Interviewer: The target is a STAS/SEC14 domain-containing protein from Flavobacteriaceae, and the chain shown may be only one domain of it. The binder is a nanobody, and residues are counted straight along each chain.
Target sequence: MIHSLTNNLLAVHELDIGVFRFYPNLVISEIKEGTVVTFEKALPLFSIGMEYYDMDTSLVYISDRKNSYSIDPTLHMEAKEIFSNLIGYGVVAYNEMSRKIAALEQKFVACPMGVFNSLDEAKIWAQDLLK
Starting binder: QVQLVESGGGLVQAGGSLRLSCAASGLTNSNYTMGWFRQAPGKEREFVAAIFWRDVTSYADSVKGRFTISRDNSKNTQYLQMNSLKPEDTAVYYCAALARDSSGFRISYQYWGQGTQVTVSS

Co-folded model of the target and the binder:
Amino acid sequence: MIHSLTNNLLAVHELDIGVFRFYPNLVISEIKEGTVVTFEKALPLFSIGMEYYDMDTSLVYISDRKNSYSIDPTLHMEAKEIFSNLIGYGVVAYNEMSRKIAALEQKFVACPMGVFNSLDEAKIWAQDLLK
Amino acid sequence: QVQLVESGGGLVQAGGSLRLSCAASGLTNSNYTMGWFRQAPGKEREFVAAIFWRDVTSYADSVKGRFTISRDNSKNTQYLQMNSLKPEDTAVYYCAALARDSSGFRISYQYWGQGTQVTVSS
């Protein structure tokens, strides 16, 4: 039986870089417009992620890119080192520039990555990965 | 109410070692994330090291293999062991801790120490 990944919201947290929704196997982020995401700025996210997820819990992360932001590409490697249970990195892009940027990020992402036109598509993809 | 006090800075020759301490008081949760940051004159503050509540650690590339972060939860104290120091490590070092607001919704680095100077001469 396929369980909807977003039926059981654990928490919503506001960090300096944006708002994050935590579900049992899924994190969905909305980063603030104009943010430059560095490792320093991601530390609160990593800390909270460890609170909700142990290493036995398969985890998918979806970046819902309603706003424009940039990310230090080496952060993907740091995130995977910290969360070895990360099995998917999804990007929801709403314009062609965002999709092109996501394609370039793929070089630095150490787990399956997907780029989608809608959050619903990304959730379906995440559900398939977590099967 | 929450205070972070750094100590252990000073002047040291290149290749030497220092151990920084960050004593925390007033924290309501002893399992917290602590970070060390540094700022050299004329530069942006930069990340150095972090220790997470399960003692998972992370380091900036420039210090990996030379610096070690650790903590003693019984003393609410974090340590940064700095070995093989280089002149480019010269900076004011800051300890910082995450905080939650009363609802738990907002999480940010809210508490910072005053900083301790580390000077590495060649």
Which part of the target does the binder cover?

Designer: Mostly a helical surface: target residues between Phe39 and Tyr52, plus Glu78, Glu81 and Ile82, with the strand residues His13 and Leu15 at one side. It mixes greasy side chains, such as Phe39, Leu43 and Met50, with acidic ones, such as Glu40 and Glu51. In the starting model, the binder's Phe52 covers much of the greasy part, while its Arg45 and Arg100 form salt bridges with Glu40 and Glu51. Structures and verdicts alike are computed, judged from predicted complexes and how well their interfaces score, not measured.

Interviewer: Round one puts valine in place of Arg54 in CDR2 and threonine in place of Phe105 in CDR3. Good idea or bad idea for binding?

Designer: Bad idea; predicted binding drops sharply, and the template stays as it is. Phe105 packs against the target's Val12, His13 and Glu14, and its backbone hydrogen-bonds to His13 and Glu14. Arg54 makes only marginal contact. The variant gets no trustworthy pose, so there are no new contacts to compare. Threonine's smaller side chain probably gives up packing, but the two swaps can't be separated.

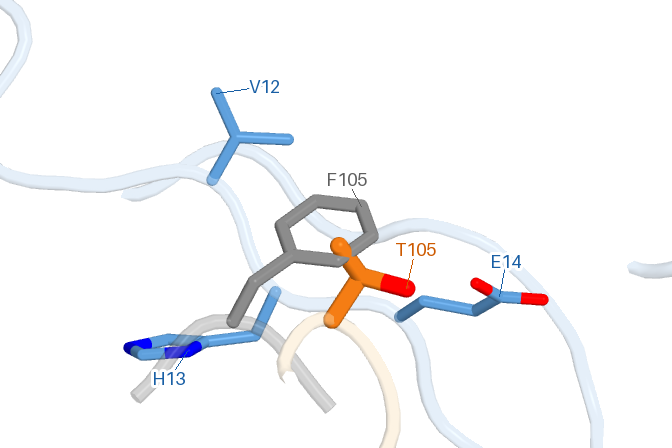
Threonine in place of Phe105, laid onto the earlier design's pose, near target Val12, His13 and Glu14; old side chain gray, new one orange, target residues blue. Here and below, any dashes link polar atoms that lie close in one sampled model; some don't hold up in repeat predictions, and the text doesn't count them.

Interviewer: Round two has arginine in place of Trp53 in CDR2 and leucine in place of Arg106 in CDR3. Would that raise or lower binding?

Designer: Raise it, most likely, so both swaps enter the template. Trp53 packs on the target's Met50 and Glu51; Arg53 keeps both and adds a predicted salt bridge with Glu51. Arg106 has salt bridges with Glu14 and Asp16 but sits near the like-charged Lys32. Leu106 packs on Glu51 and Tyr52 instead, as the whole pose shifts. Positive charge beside Glu51 plausibly helps, though the credit is shared.

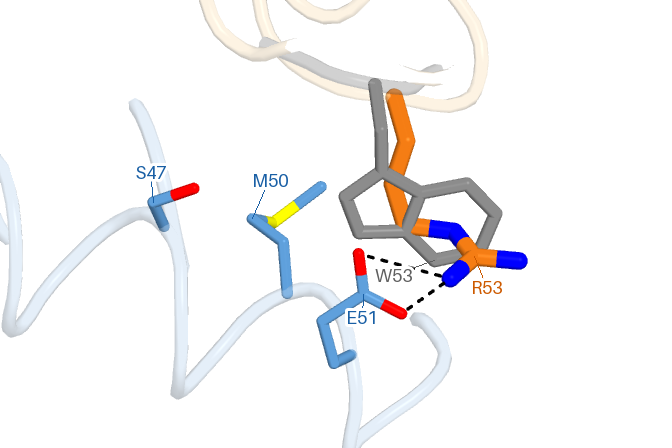
Arginine in place of Trp53, with target Ser47, Met50 and Glu51.

Interviewer: Round three is a single swap, isoleucine in place of Val56 in CDR2. Which direction does binding move?

Designer: Downward, in the predictions, so the template is kept. Val56 touches the target's Met50 and Ile82, while Ile56 keeps only Met50. Nearby, Ala50 loses Phe39, and Arg54 loses its hydrogen bond to the backbone of the target's Tyr53. The extra bulk perhaps fits poorly here.

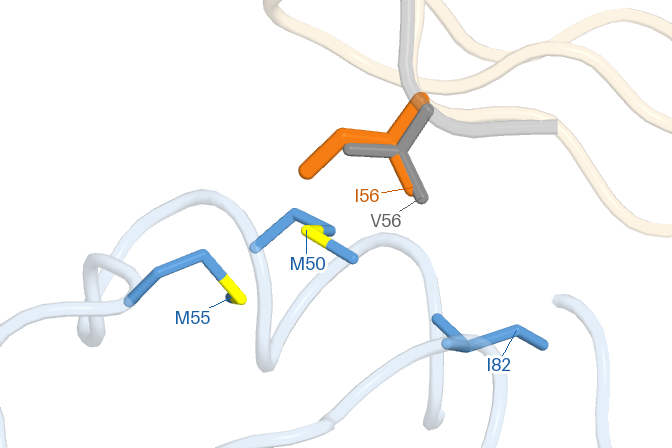
Isoleucine in place of Val56, with target Met50, Met55 and Ile82.

Interviewer: Round four brings valine in place of Ser58 in CDR2 and proline in place of Ser108 in CDR3. How does that look?

Designer: Promising: predicted binding improves, and the template takes both. Ser58 packs only on the target's Ile82; Val58 reaches Phe39, Glu78, Glu81 and Ile82. Ser108 has no steady contact, whereas Pro108 packs on Pro44 and Ile48. Trading small polar side chains for greasier ones likely suits this surface.

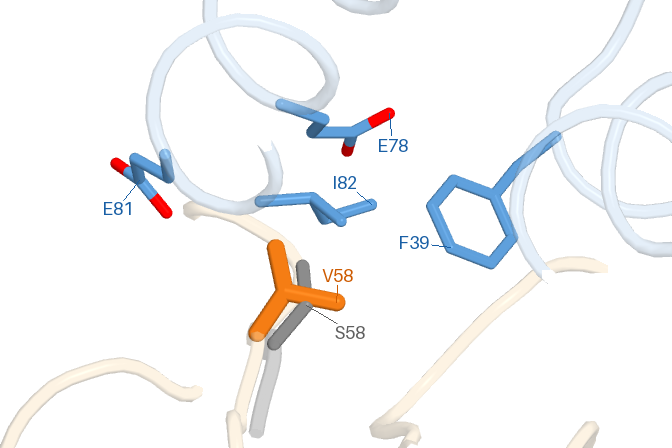
Valine in place of Ser58, with target Phe39, Glu78, Glu81 and Ile82.

Interviewer: Round five puts tyrosine in place of Phe52 in CDR2 and valine in place of Pro108. Good idea or bad?

Designer: Bad idea; modelled binding falls a long way, and the template holds. Phe52 packs on the target's Leu43, Phe46, Ser47, Met50 and Ile82, and Pro108 on Pro44 and Ile48. The variant's placement is too uncertain to read. Tyrosine's polar hydroxyl may be unwelcome among those greasy side chains, but position 108 changes too.

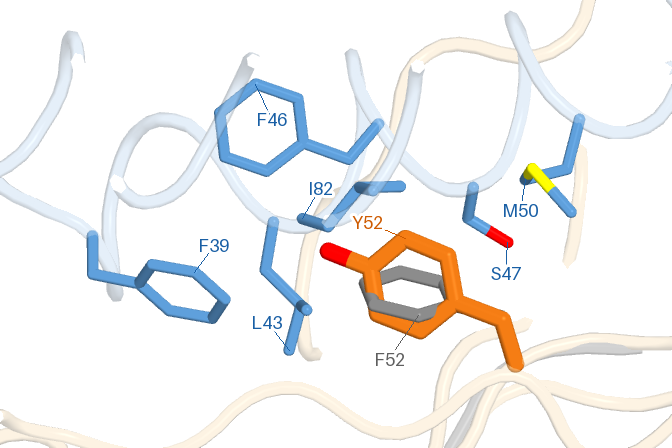
Tyrosine in place of Phe52, laid onto the earlier design's pose, with target Phe39, Leu43, Phe46, Ser47, Met50 and Ile82.

Interviewer: Round six has serine in place of Thr33 in CDR1 and tyrosine in place of Leu106. Raise or lower?

Designer: Lower it, most likely, and by a lot; the template stands. Thr33 packs on the target's Leu43 and Ser47 and hydrogen-bonds to Ser47, which Ser33 only grazes. Tyr106 improves on Leu106's light contacts, packing on Ile48 and Glu51 with a hydrogen bond to Glu51. Elsewhere, Phe47 loses Glu78, and Val58 loses Glu78 and Glu81. Serine's smaller size may cost packing that Tyr106 doesn't repay.

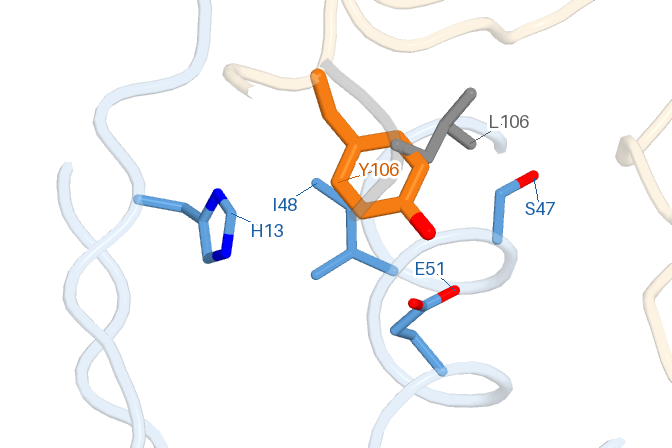
Tyrosine in place of Leu106, with target His13, Ser47, Ile48 and Glu51.

Interviewer: Round seven changes four residues: phenylalanine in place of Thr33, asparagine in place of Arg100 in CDR3, and alanine in place of both Leu106 and Pro108. Which way does binding move?

Designer: Downward, steeply, by prediction, so none is kept. Phe33 still packs on the target's Leu43 but loses Ser47. Asn100 merely brushes Glu51, where Arg100 has a salt bridge. Ala106 and Ala108 have no steady contact. Lost charge and lost bulk are both plausible causes, and nothing here separates them.

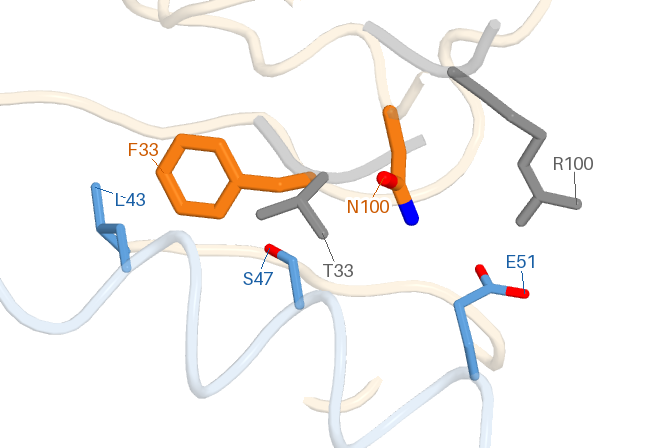
Phenylalanine in place of Thr33 and asparagine in place of Arg100, with target Leu43, Ser47 and Glu51.

Interviewer: Round eight is aspartate in place of Thr33, alone. How does it look?

Designer: Poor; predicted binding deteriorates badly, and Thr33 stays in the template. Asp33 keeps the hydrogen bond to the target's Ser47 but loses the packing on Leu43 and Ser47. Val58 also loses Glu81. In this template, giving up greasy contact for a charge is a likely cost.

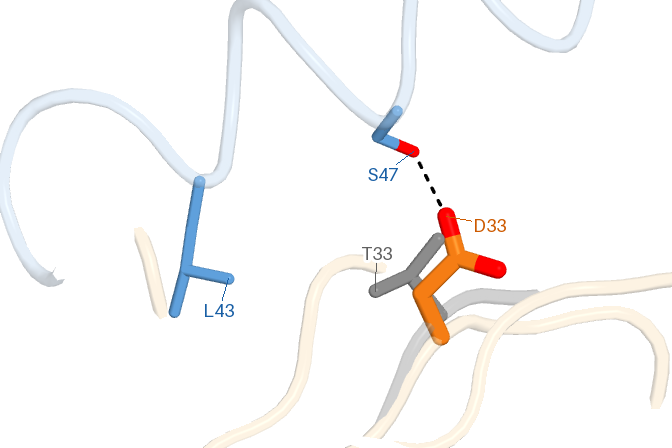
Aspartate in place of Thr33, with target Leu43 and Ser47.

Interviewer: Round nine pairs tyrosine in place of Arg53 with lysine in place of Arg54. Good idea or bad?

Designer: Bad idea; a large predicted drop, with the template unchanged. Arg53 packs on the target's Met50 and Glu51, Tyr53 on Glu51 alone. Arg54 hydrogen-bonds to the backbone of Met50 and Tyr53; Lys54 swaps that for a salt bridge with Asp54. Val58 loses Phe39, and Pro108 loses Pro44. Losing Arg53's positive charge near Glu51 may matter.

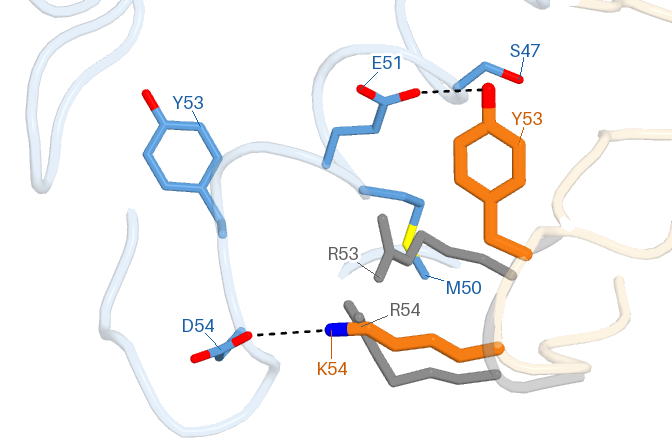
Tyrosine in place of Arg53 and lysine in place of Arg54, with target Ser47, Met50, Glu51, Tyr53 and Asp54.

Interviewer: Round ten has glycine in place of Ala50, tyrosine in place of Phe52 and phenylalanine in place of Tyr59, all in CDR2, plus proline in place of Leu106. Raise or lower?

Designer: Lower it, most likely, and heavily; the template remains. The pose shifts. Gly50 loses the target's Phe39, and Tyr52 keeps only Ser47 and Met50 of Phe52's five partners. Phe59 loses a faint touch on Glu78 and Glu81, while Pro106 gains His13, Glu51 and Tyr52. Arg45's salt bridge with Glu40 disappears. Reduced greasy packing is a reasonable suspect.

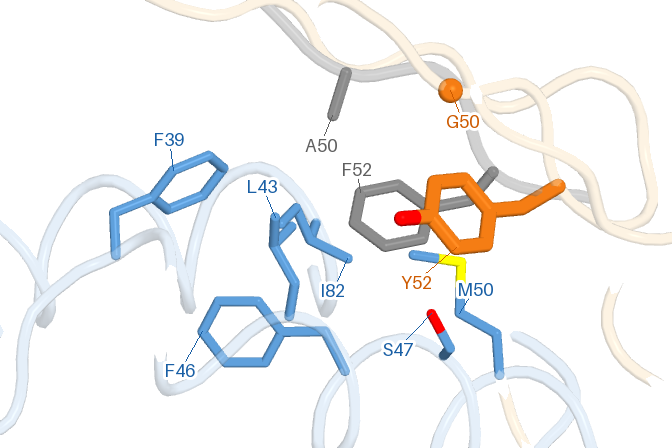
Tyrosine in place of Phe52 and glycine in place of Ala50, with target Phe39, Leu43, Phe46, Ser47, Met50 and Ile82.

Interviewer: Round eleven puts tryptophan in place of Arg53 and alanine in place of Val58. Which direction?

Designer: Downward, and far, in the models; the template keeps Arg53 and Val58. Trp53 holds the target's Met50 but loses Glu51. Ala58 retains only Ile82, losing Phe39, Glu78 and Glu81. Alanine is probably too small to cover what valine covers, though Trp53 may share the blame.

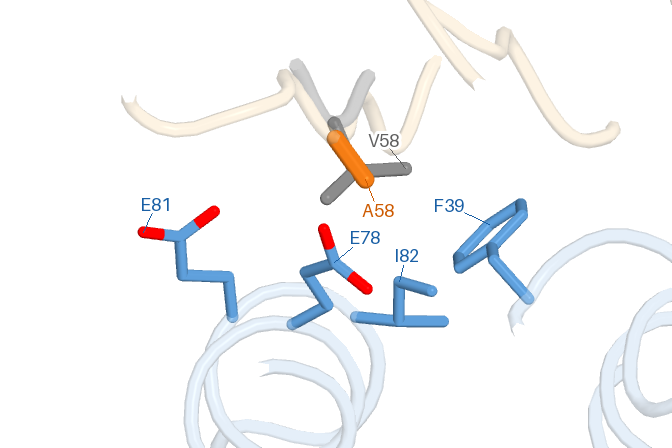
Alanine in place of Val58, with target Phe39, Glu78, Glu81 and Ile82.

Interviewer: Round twelve combines tryptophan in place of Arg53 with asparagine in place of Arg100. How does that look?

Designer: Poor; predicted binding drops far below the template, which stays. Arg53 packs on the target's Met50 and Glu51, and Arg100 has a salt bridge with Glu51. The variant can't be placed with confidence. Removing two positive charges near an acidic residue is a plausible cause.

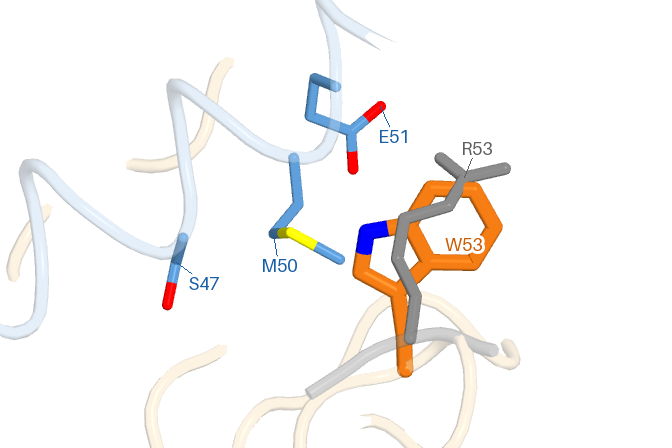
Tryptophan in place of Arg53, with target Ser47, Met50 and Glu51.

Interviewer: Round thirteen is aspartate in place of Thr33 with leucine in place of Arg100. Good idea or bad?

Designer: Bad idea; the predicted loss is large, and the template holds. Asp33 again keeps only the hydrogen bond to the target's Ser47. Leu100 grazes Glu51, without the salt bridge. Phe47, Val58 and Trp112 each lose a glutamate contact, and Asp61 ends up near the like-charged Glu78. The binder becomes less positive against an acidic surface, which likely hurts.

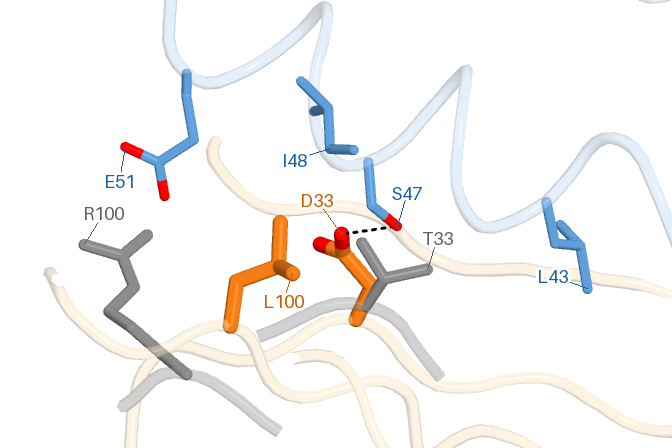
Aspartate in place of Thr33 and leucine in place of Arg100, with target Leu43, Ser47, Ile48 and Glu51.

Interviewer: Round fourteen is valine in place of Leu98 in CDR3, alone. Raise or lower?

Designer: Raise it, most likely, and Val98 joins the template. Leu98 packs on the target's Leu43 and Pro44; Val98 keeps both and adds Ser47. Gln110 gains Leu43, while Arg53 loses Glu51 and Pro108 loses Pro44. A slightly smaller greasy side chain seems to fit better here.

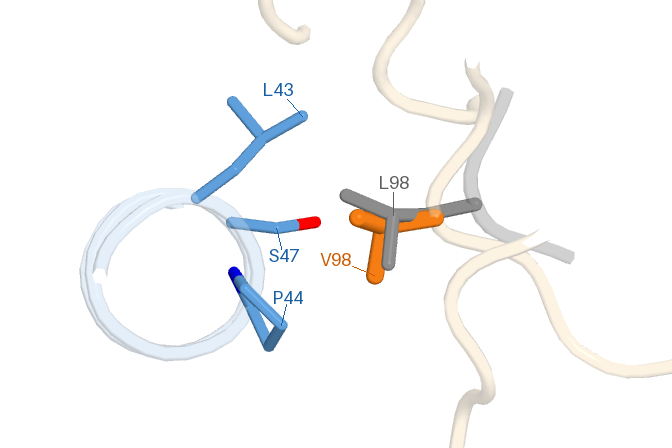
Valine in place of Leu98, with target Leu43, Pro44 and Ser47.

Interviewer: Round fifteen has isoleucine in place of Thr33, arginine in place of Ala50, lysine in place of Arg53 and alanine in place of Val98. Which way?

Designer: Downward, by a wide predicted margin, so the template is untouched. It has Thr33 on the target's Leu43 and Ser47, Ala50 on Phe39, Arg53 on Met50, and Val98 on Leu43, Pro44 and Ser47. No dependable pose replaces these. A large charged Arg50 is probably a poor match for Phe39, but four swaps move together.

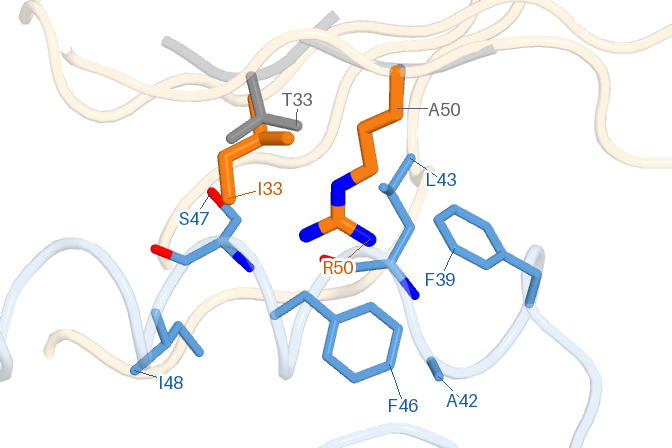
Arginine in place of Ala50 and isoleucine in place of Thr33, laid onto the earlier design's pose, with target Phe39, Ala42, Leu43, Phe46, Ser47 and Ile48.

Interviewer: Round sixteen puts aspartate in place of Thr33, lysine in place of Arg54, leucine in place of Arg100 and arginine in place of Ser102 in CDR3. How does it look?

Designer: Promising: predicted binding improves, and all four enter the template. Asp33 keeps its hydrogen bond to the target's Ser47 but not the packing. Lys54 only grazes Asp54. Leu100 trades a salt bridge for packing on Ser47, Ile48 and Glu51. Ser102 has no steady contact, but Arg102 forms a salt bridge with Glu51, as Arg53 now does too. Arg102 may restore the charge that Leu100 gives up, though the set isn't separated.

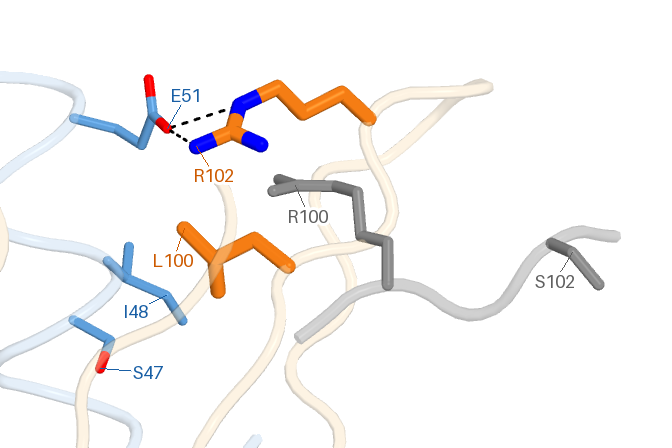
Leucine in place of Arg100 and arginine in place of Ser102, with target Ser47, Ile48 and Glu51.

Interviewer: Round seventeen has valine in place of Ala50, serine in place of Phe52, proline in place of Leu106 and isoleucine in place of Pro108. Good idea or bad?

Designer: Bad idea; predicted binding falls sharply, and the template stays. Val50 still packs on the target's Phe39. Ser52 keeps Met50 but loses Phe39, Leu43, Phe46 and Ile82. Pro106 loses Glu51 and Tyr52, and Ile108 loses Leu15. Serine is small and polar, so it likely leaves the greasy patch poorly covered.

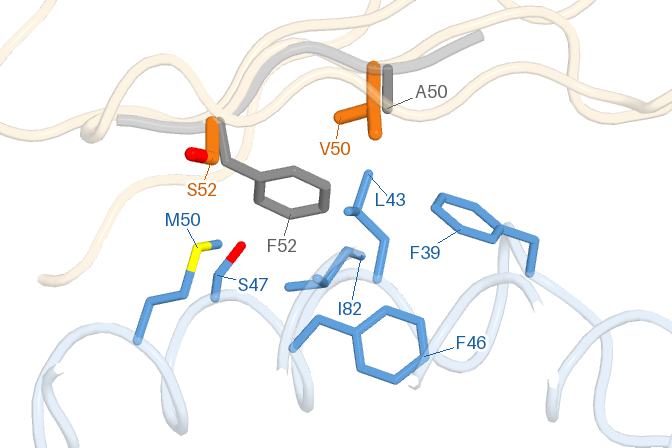
Serine in place of Phe52 and valine in place of Ala50, with target Phe39, Leu43, Phe46, Ser47, Met50 and Ile82.

Interviewer: Round eighteen pairs tyrosine in place of Arg53 with proline in place of Val56. Raise or lower?

Designer: Neither; it would likely leave binding about unchanged, so the template is kept. Arg53's salt bridge with the target's Glu51 and hydrogen bond to the backbone of Ser47 both go, and Tyr53 finds no steady contact. Pro56 still packs on Met50. Lys54 gains a hydrogen bond to the backbone of Met50, while Phe52 loses Phe39. The contacts don't fully explain the flat result; Arg102 may still satisfy Glu51.

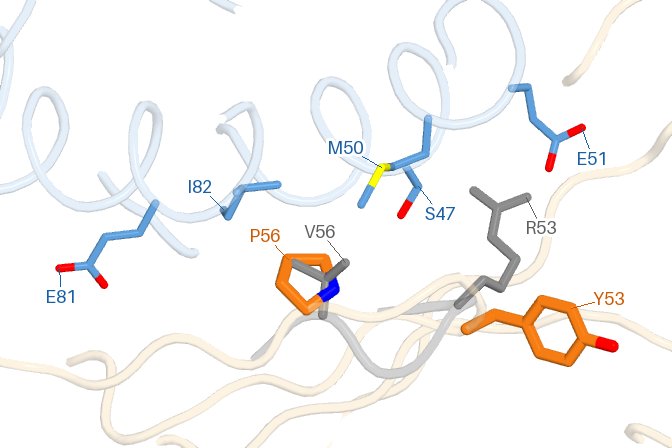
Proline in place of Val56 and tyrosine in place of Arg53, with target Ser47, Met50, Glu51, Glu81 and Ile82.

Interviewer: Which design stands at the end?

Designer: The round sixteen template, predicted to bind far better than the starting nanobody.
Final binder: QVQLVESGGGLVQAGGSLRLSCAASGLTNSNYDMGWFRQAPGKEREFVAAIFRKDVTVYADSVKGRFTISRDNSKNTQYLQMNSLKPEDTAVYYCAAVALDRSGFLIPYQYWGQGTQVTVSS

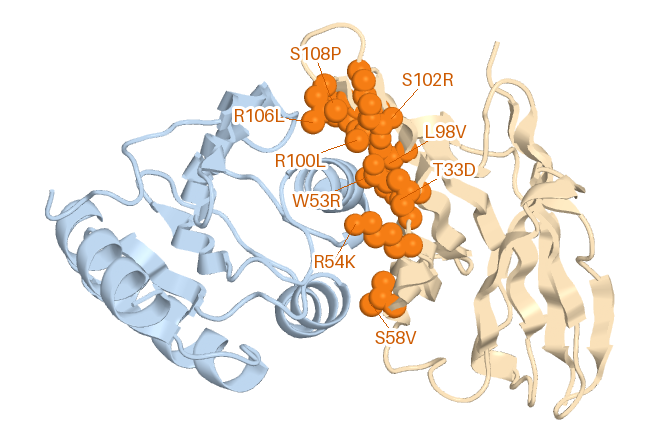
The whole final complex, target pale blue and binder pale orange, with side chains that differ from the start as orange spheres.

Interviewer: So what does this target want from a binder?

Designer: The predictions favor a greasy core with positive charge beside it. At 52, keep phenylalanine against the target's Phe39, Leu43, Phe46, Met50 and Ile82; every set with tyrosine or serine there falls, though none tests it alone. Valine looks good at 58 and 98, and only the gain at 98 is isolated. At 56, valine beats isoleucine, while proline appears tolerable. Leucine at 106 and proline at 108 belong to the best design, and every set replacing either one does worse.

Glu51 favors a positive partner, but the position can vary: Arg100 early on, Arg53 and Arg102 later. Avoid stripping that charge without a replacement. Arg45 opposite Glu40 and Lys64 near Glu78 and Glu81 are worth keeping on the same logic, though neither is tested. Position 33 depends on context: aspartate hurts alone, yet sits in the best design alongside Lys54, Leu100 and Arg102. Test it with its neighbours, not by itself.